# Mutational analysis of a minibinder against an abasic site processing protein

The target was an abasic site processing protein.

Target sequence: MCGRYSFVVSIEKIKQEFPDLEAIENIRVSYNIAPTQHSYVITNDKPDKLQYLIWGLIPHWSNDGKNSGKLINARKESIEVKPSFRLPIRKRRCLVLADSFYEWKTVAGEKVPYRIFLKNNKIMAFAGLWDVWYDGNYAVKSFSIITTPANHDVDRIHDRMPVILPTKKAQKDWLKEQPLEDVLDILETPPEGILKMYRVSQKVNSPKNNSHDLHQELPEQPSLF

Starting binder sequence: MLTEFQKRRKAQFEIESREFIRDLIKFRKKSGNKKIMKEALEDYIGMSKSFLIVLGFDPDDFF

Nothing here was measured; all structures and outcomes are computed predictions.

## The face against target residues 80–90

Round 1 introduced D43E, and computationally the variant bound less favorably than its parent, the starting design. In binder helix 2, D43 had formed a salt bridge with target K82 and rested against target P83. Glutamate keeps the charge but adds a methylene, and no reliable pose emerged, suggesting that side-chain length mattered here. The parent was retained.

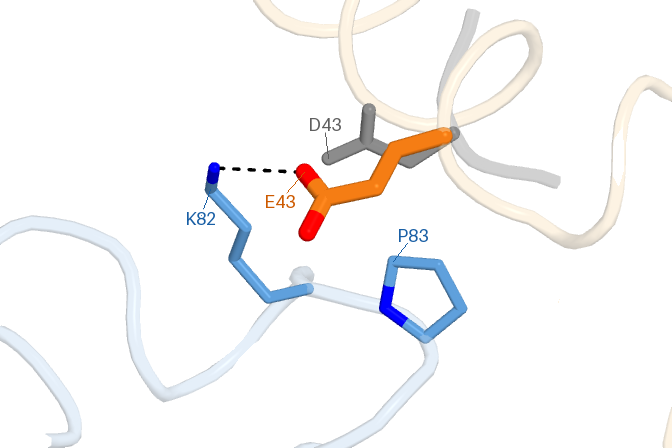
D43E beside target K82 and P83, with the old side chain in gray, the new one in orange and target residues in blue. Only one of the repeated predictions is pictured each time, with dashes for its possible hydrogen bonds; some don't hold up in repeat predictions, and the text doesn't count them.

Carrying L24V, the round 2 binder was predicted to bind far worse than the parent. L24, in binder helix 1, had made a hydrophobic contact with target V81, whereas the variant could not be placed with confidence. Valine is shorter and less suited to a helix, and either property may have contributed. Leucine was kept.

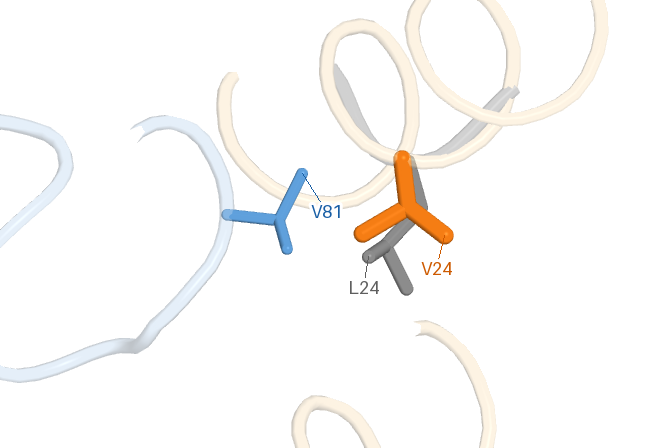
L24V shown with target V81.

In round 3, D23P was a large loss for predicted binding and was discarded. D23, in binder helix 1, had formed salt bridges with R86 and R90 on a target helix. Proline removes the negative charge and tends to break helices, so the lack of a dependable pose could reflect lost charge pairing, a distorted backbone or both.

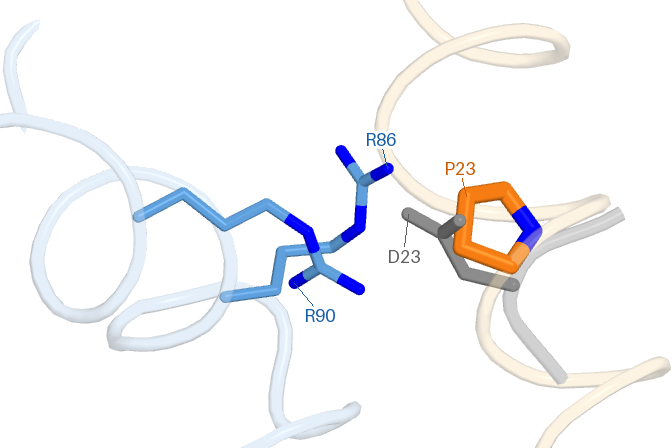
D23P near target R86 and R90, with the variant superimposed on the parent's pose.

Introducing F20H in round 4 brought a steep decline in modelled binding. The ring of F20, in binder helix 1, had lain against target P83 and R86, but the variant's placement was uncertain. The smaller, more polar histidine probably made a poorer partner for the proline ring and the aliphatic stretch of the arginine. Phenylalanine stayed.

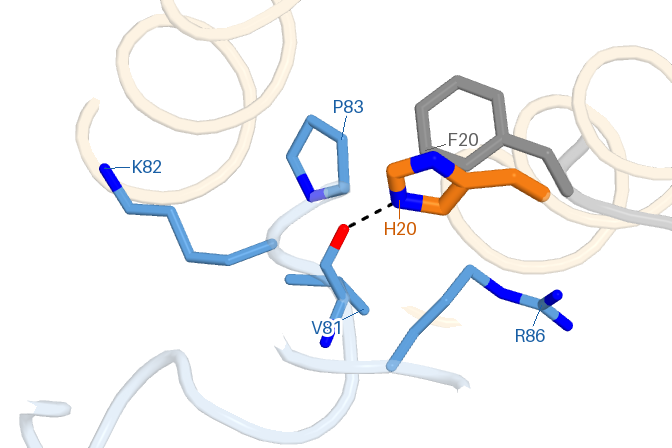
F20H among target V81, K82, P83 and R86.

For the F27E variant of round 5, computed affinity declined sharply. F27, in binder helix 1, had covered target E80 and V81, and its replacement left no well-defined complex. Glutamate would both remove a broad nonpolar surface and bring a negative charge toward target E80, a plausible double penalty. The parent was unchanged.

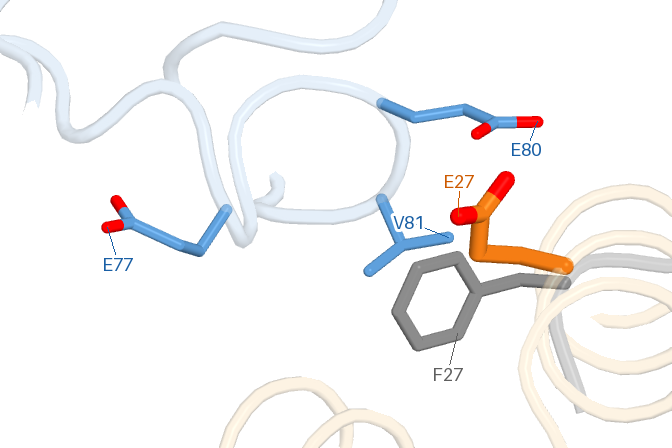
F27E near target E77, E80 and V81, with the variant overlaid on the parent's pose.

## Helix 2 and the contacts near target W61 and R86

Round 6 tested V54I, and computationally the variant bound far more favorably than the parent. V54, in binder helix 2, had made no consistent target contact, while isoleucine, one carbon larger, reached N63 in a target loop.

The interface also shifted elsewhere. Binder E16 gained a hydrogen bond to target H60 and binder E19 a salt bridge with target R86, although binder R22 now lay near that same positive charge. Binder L24 and I45 lost their packing against target V81 and W61, respectively. The benefit may therefore have come from a reseating of the binder as well as from the added contact. The V54I design became the parent.

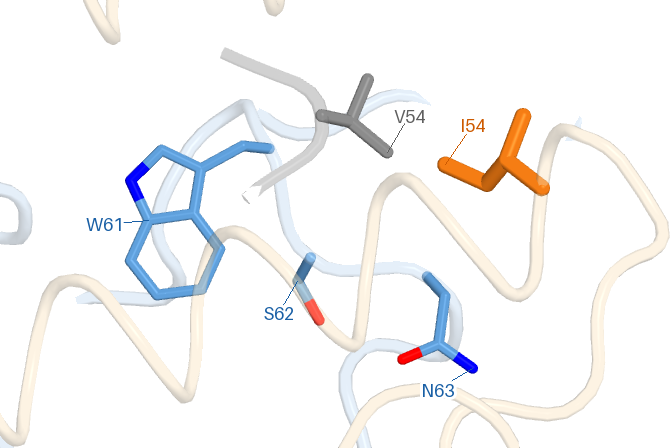
V54I beside target W61, S62 and N63, with the previous binder superimposed on the new pose.

With E19V/F51Q, the round 7 binder was predicted to bind much worse than the parent. Binder E19 had paired with target R86, and binder F51 had leaned on target W61. Valine cannot form a salt bridge and glutamine replaces a nonpolar ring with an amide, so either mutation might explain why no reliable pose was found. Both were dropped.

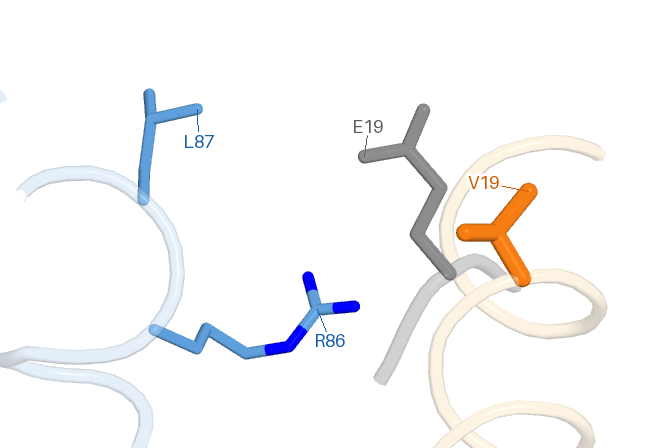
E19V shown with target R86 and L87.

In round 8, D43E, now on the V54I background, was a large loss for computed binding. In this parent, binder D43 had touched target K82 and P83 and formed hydrogen bonds with target S84, including its backbone. The variant again lacked a trustworthy pose and was rejected. Together with round 1, this suggested a closely fitted site where the same charge on a longer side chain was no substitute.

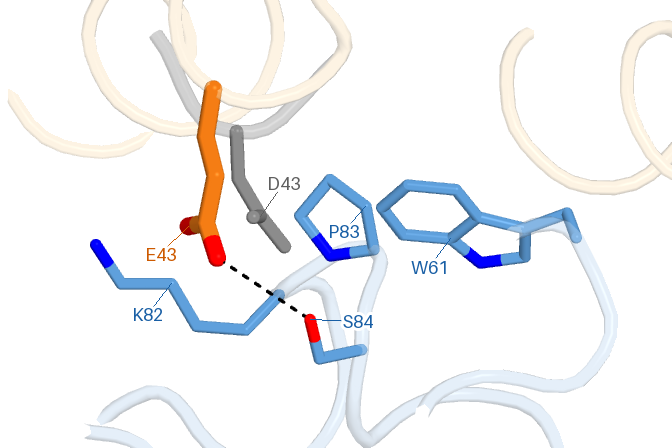
D43E among target W61, K82, P83 and S84.

Introducing F51Y in round 9 gave an improvement in predicted binding. Both the old and the new ring, on binder helix 2, lay against target W61. The added hydroxyl made no identified hydrogen bond, so the contacts did not explain the gain. F51Y joined V54I in the parent.

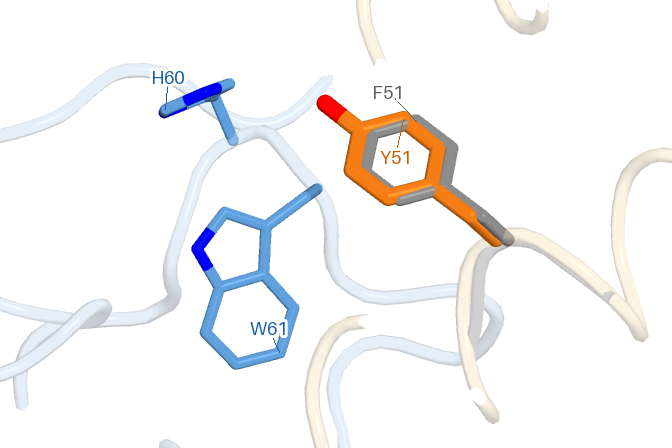
F51Y beside target H60 and W61.

For the Y51V variant of round 10, modelled affinity held about steady. Valine gave up the tyrosine's contact with target W61 and found no lasting replacement. Binder E16 also stopped packing against target H60, while binder R22 moved clear of target R86. Relief of that repulsion may have offset the lost packing; in any case, a ring at binder position 51 appeared dispensable. Tyrosine was retained.

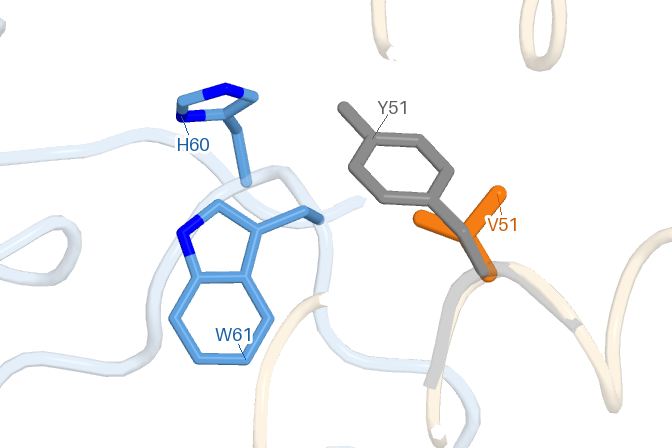
Y51V shown with target H60 and W61.

## The surface around target V81

Round 11 tested L24Y, and computationally the variant bound comparably to the parent. Binder L24 only grazed target V81 in this parent, whereas tyrosine settled against it, as did binder F20. The site evidently had room for a larger side chain, but the added contact brought no clear advantage, and the mutation was not carried forward.

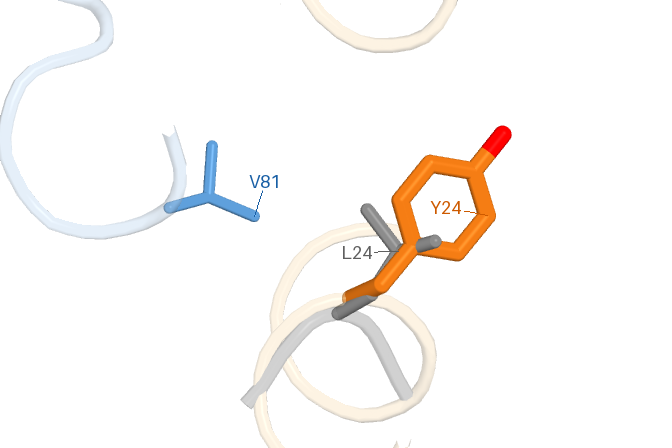
L24Y next to target V81.

Carrying D43W/S50L, the round 12 binder was expected to bind far worse than the parent. Binder D43 had made a salt bridge with target K82 and touched target P83, while binder S50 had sat against target W61 and N63, hydrogen-bonding to the latter. Both mutations replaced a small polar group with hydrophobic bulk, and no convincing complex resulted. Crowding or lost polar bonds at either site could have been responsible, and the pair was discarded.

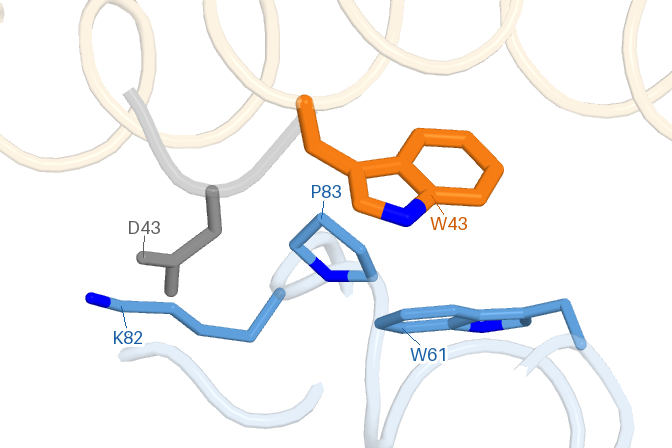
D43W near target W61, K82 and P83.

In round 13, K30E was a major loss for predicted binding. K30, at the end of binder helix 1, had formed a salt bridge with target E80. Reversing its charge probably turned attraction into repulsion, particularly with target E181 also nearby, although the variant's pose was too uncertain to show this. Lysine was kept.

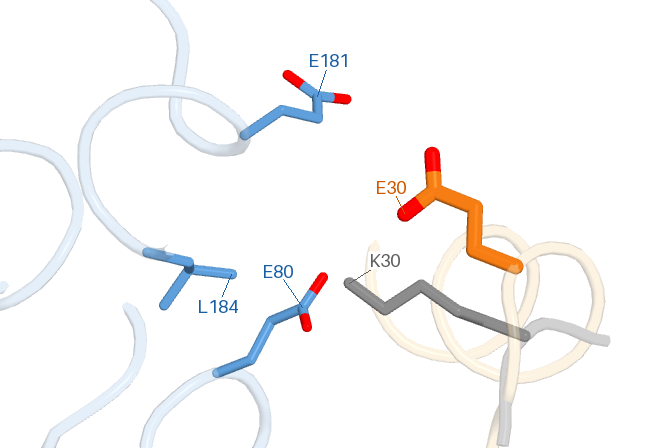
K30E with target E80, E181 and L184.

Introducing F27R/A40Y in round 14 produced a severe decline in computed binding. Binder F27 had contacted target E80 and V81, and binder A40 had met the same valine from helix 2. The variant had no dependable pose. Arginine may have been a poor cover for the valine, or tyrosine too large for the space alanine occupied, but the effects could not be separated. Neither mutation was adopted.

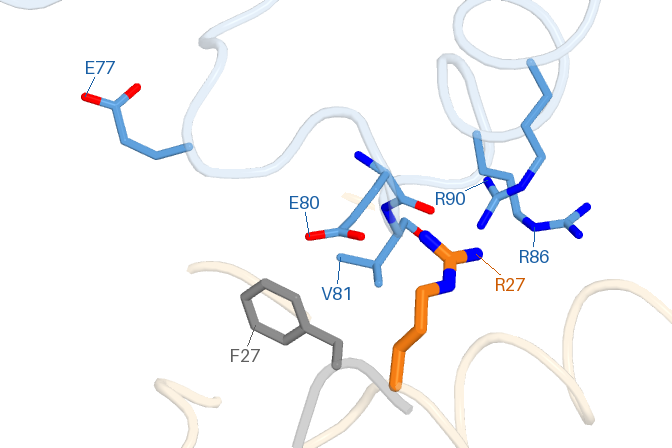
F27R with target E77, E80, V81, R86 and R90, the variant overlaid on the parent's pose.

## The target's H60–W61 loop and its surroundings

For the E16D/S31G variant of round 15, predicted affinity improved. In binder helix 1, the shorter aspartate preserved the hydrogen bond to target H60 without the glutamate's packing against target H60 and L87. Position 31, in a binder loop, had no persistent target contact before or after. Elsewhere, binder D23 gained packing against target R90 and binder L24 against target V81, while binder R22 approached the like-charged target R90.

A shorter link to the histidine or a more flexible loop may have let helix 1 settle differently, but neither mutation was tested alone. Both entered the parent.

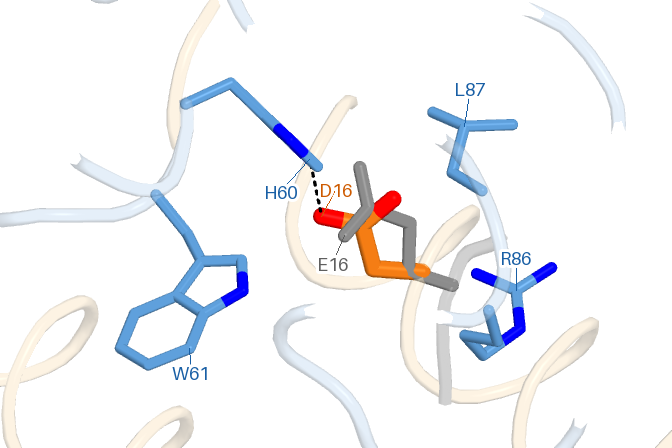
E16D among target H60, W61, R86 and L87.

Round 16 combined R9K/L24F, and computationally the variant bound about as well as the parent. Lysine preserved the arginine's hydrogen bond to the backbone of target H60, and phenylalanine, like leucine, met target V81. Binder F5, F20 and D43 gained packing against target D135, V81 and K82, respectively. However, binder E39 and D43 lost their salt bridges with target K82, and binder D23 its packing against target R90. These changes may have roughly cancelled, and the parent was retained.

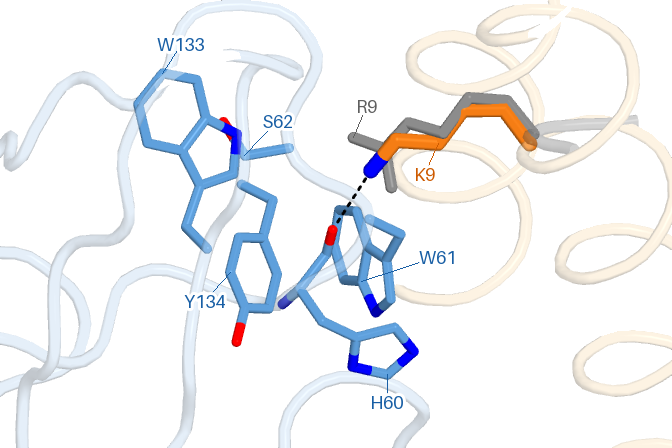
R9K near target H60, W61, S62, W133 and Y134.

With I45V, the round 17 binder was predicted to bind much like the parent. Neither side chain at this helix 2 position engaged the target consistently, which probably explains why removing a carbon mattered little. Binder A40 lost its contact with target K82 at no apparent cost. Isoleucine stayed.

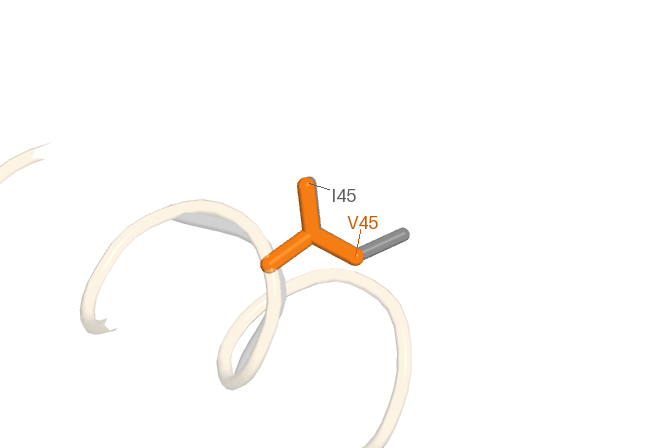
I45V, with no target residue close enough to be drawn.

In round 18, G46I was essentially neutral for modelled binding. G46, in binder helix 2, had only brushed target W61, whereas isoleucine packed against it. As at position 24, extra hydrophobic contact was accommodated without an evident benefit, and the mutation was not kept.

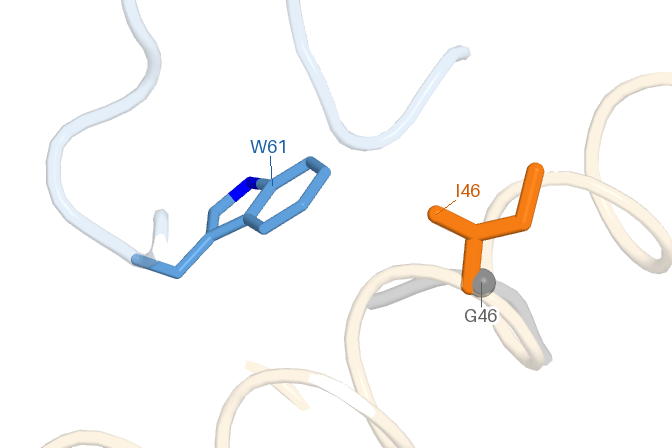
G46I beside target W61.

## The complete interface

The best design was that of round 15. It carried E16D/S31G/F51Y/V54I, had a confidently modelled interface and was predicted to bind far better than the starting design.

Final binder sequence: MLTEFQKRRKAQFEIDSREFIRDLIKFRKKGGNKKIMKEALEDYIGMSKSYLIILGFDPDDFF

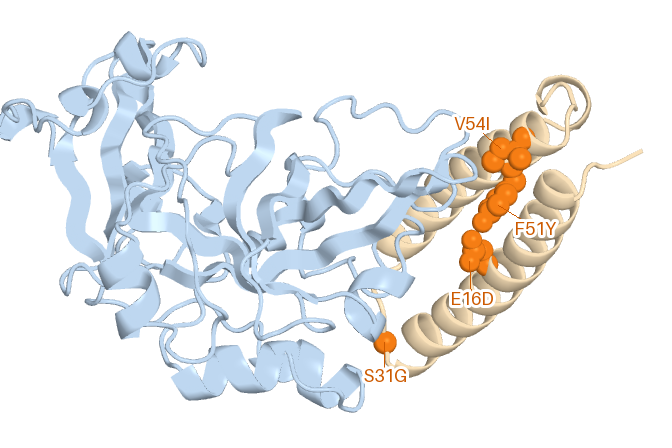
The final complex, with the target in pale blue, the binder in pale orange and side chains that differ from the start as orange spheres.

The predictions favored a nonpolar center over target V81 and P83, with phenylalanine at binder positions 20 and 27. Position 24 accepted leucine or an aromatic residue, but valine fared badly in the starting design. Around this center they favored complementary charges: binder D23 toward target R86 and R90, binder K30 toward target E80 and E181, and a short aspartate at binder position 43 toward target K82. Binder E19 and E39 supplied further salt bridges whose individual worth was not isolated.

Along the target's H60–N63 loop, the predictions favored isoleucine over valine at binder position 54, the largest gain observed. Tyrosine was preferred to phenylalanine at position 51, although valine did about as well as tyrosine. Binder R9, D16 and S50 provided hydrogen bonds to this loop, with the advantage of D16 shown only in combination with G31.

The predictions argued against polar replacements for the binder's central phenylalanines, proline at position 23, a negative charge at position 30 and a longer side chain at position 43. Added bulk at binder position 24 or 46 was tolerated, but more contact alone did not improve predicted binding.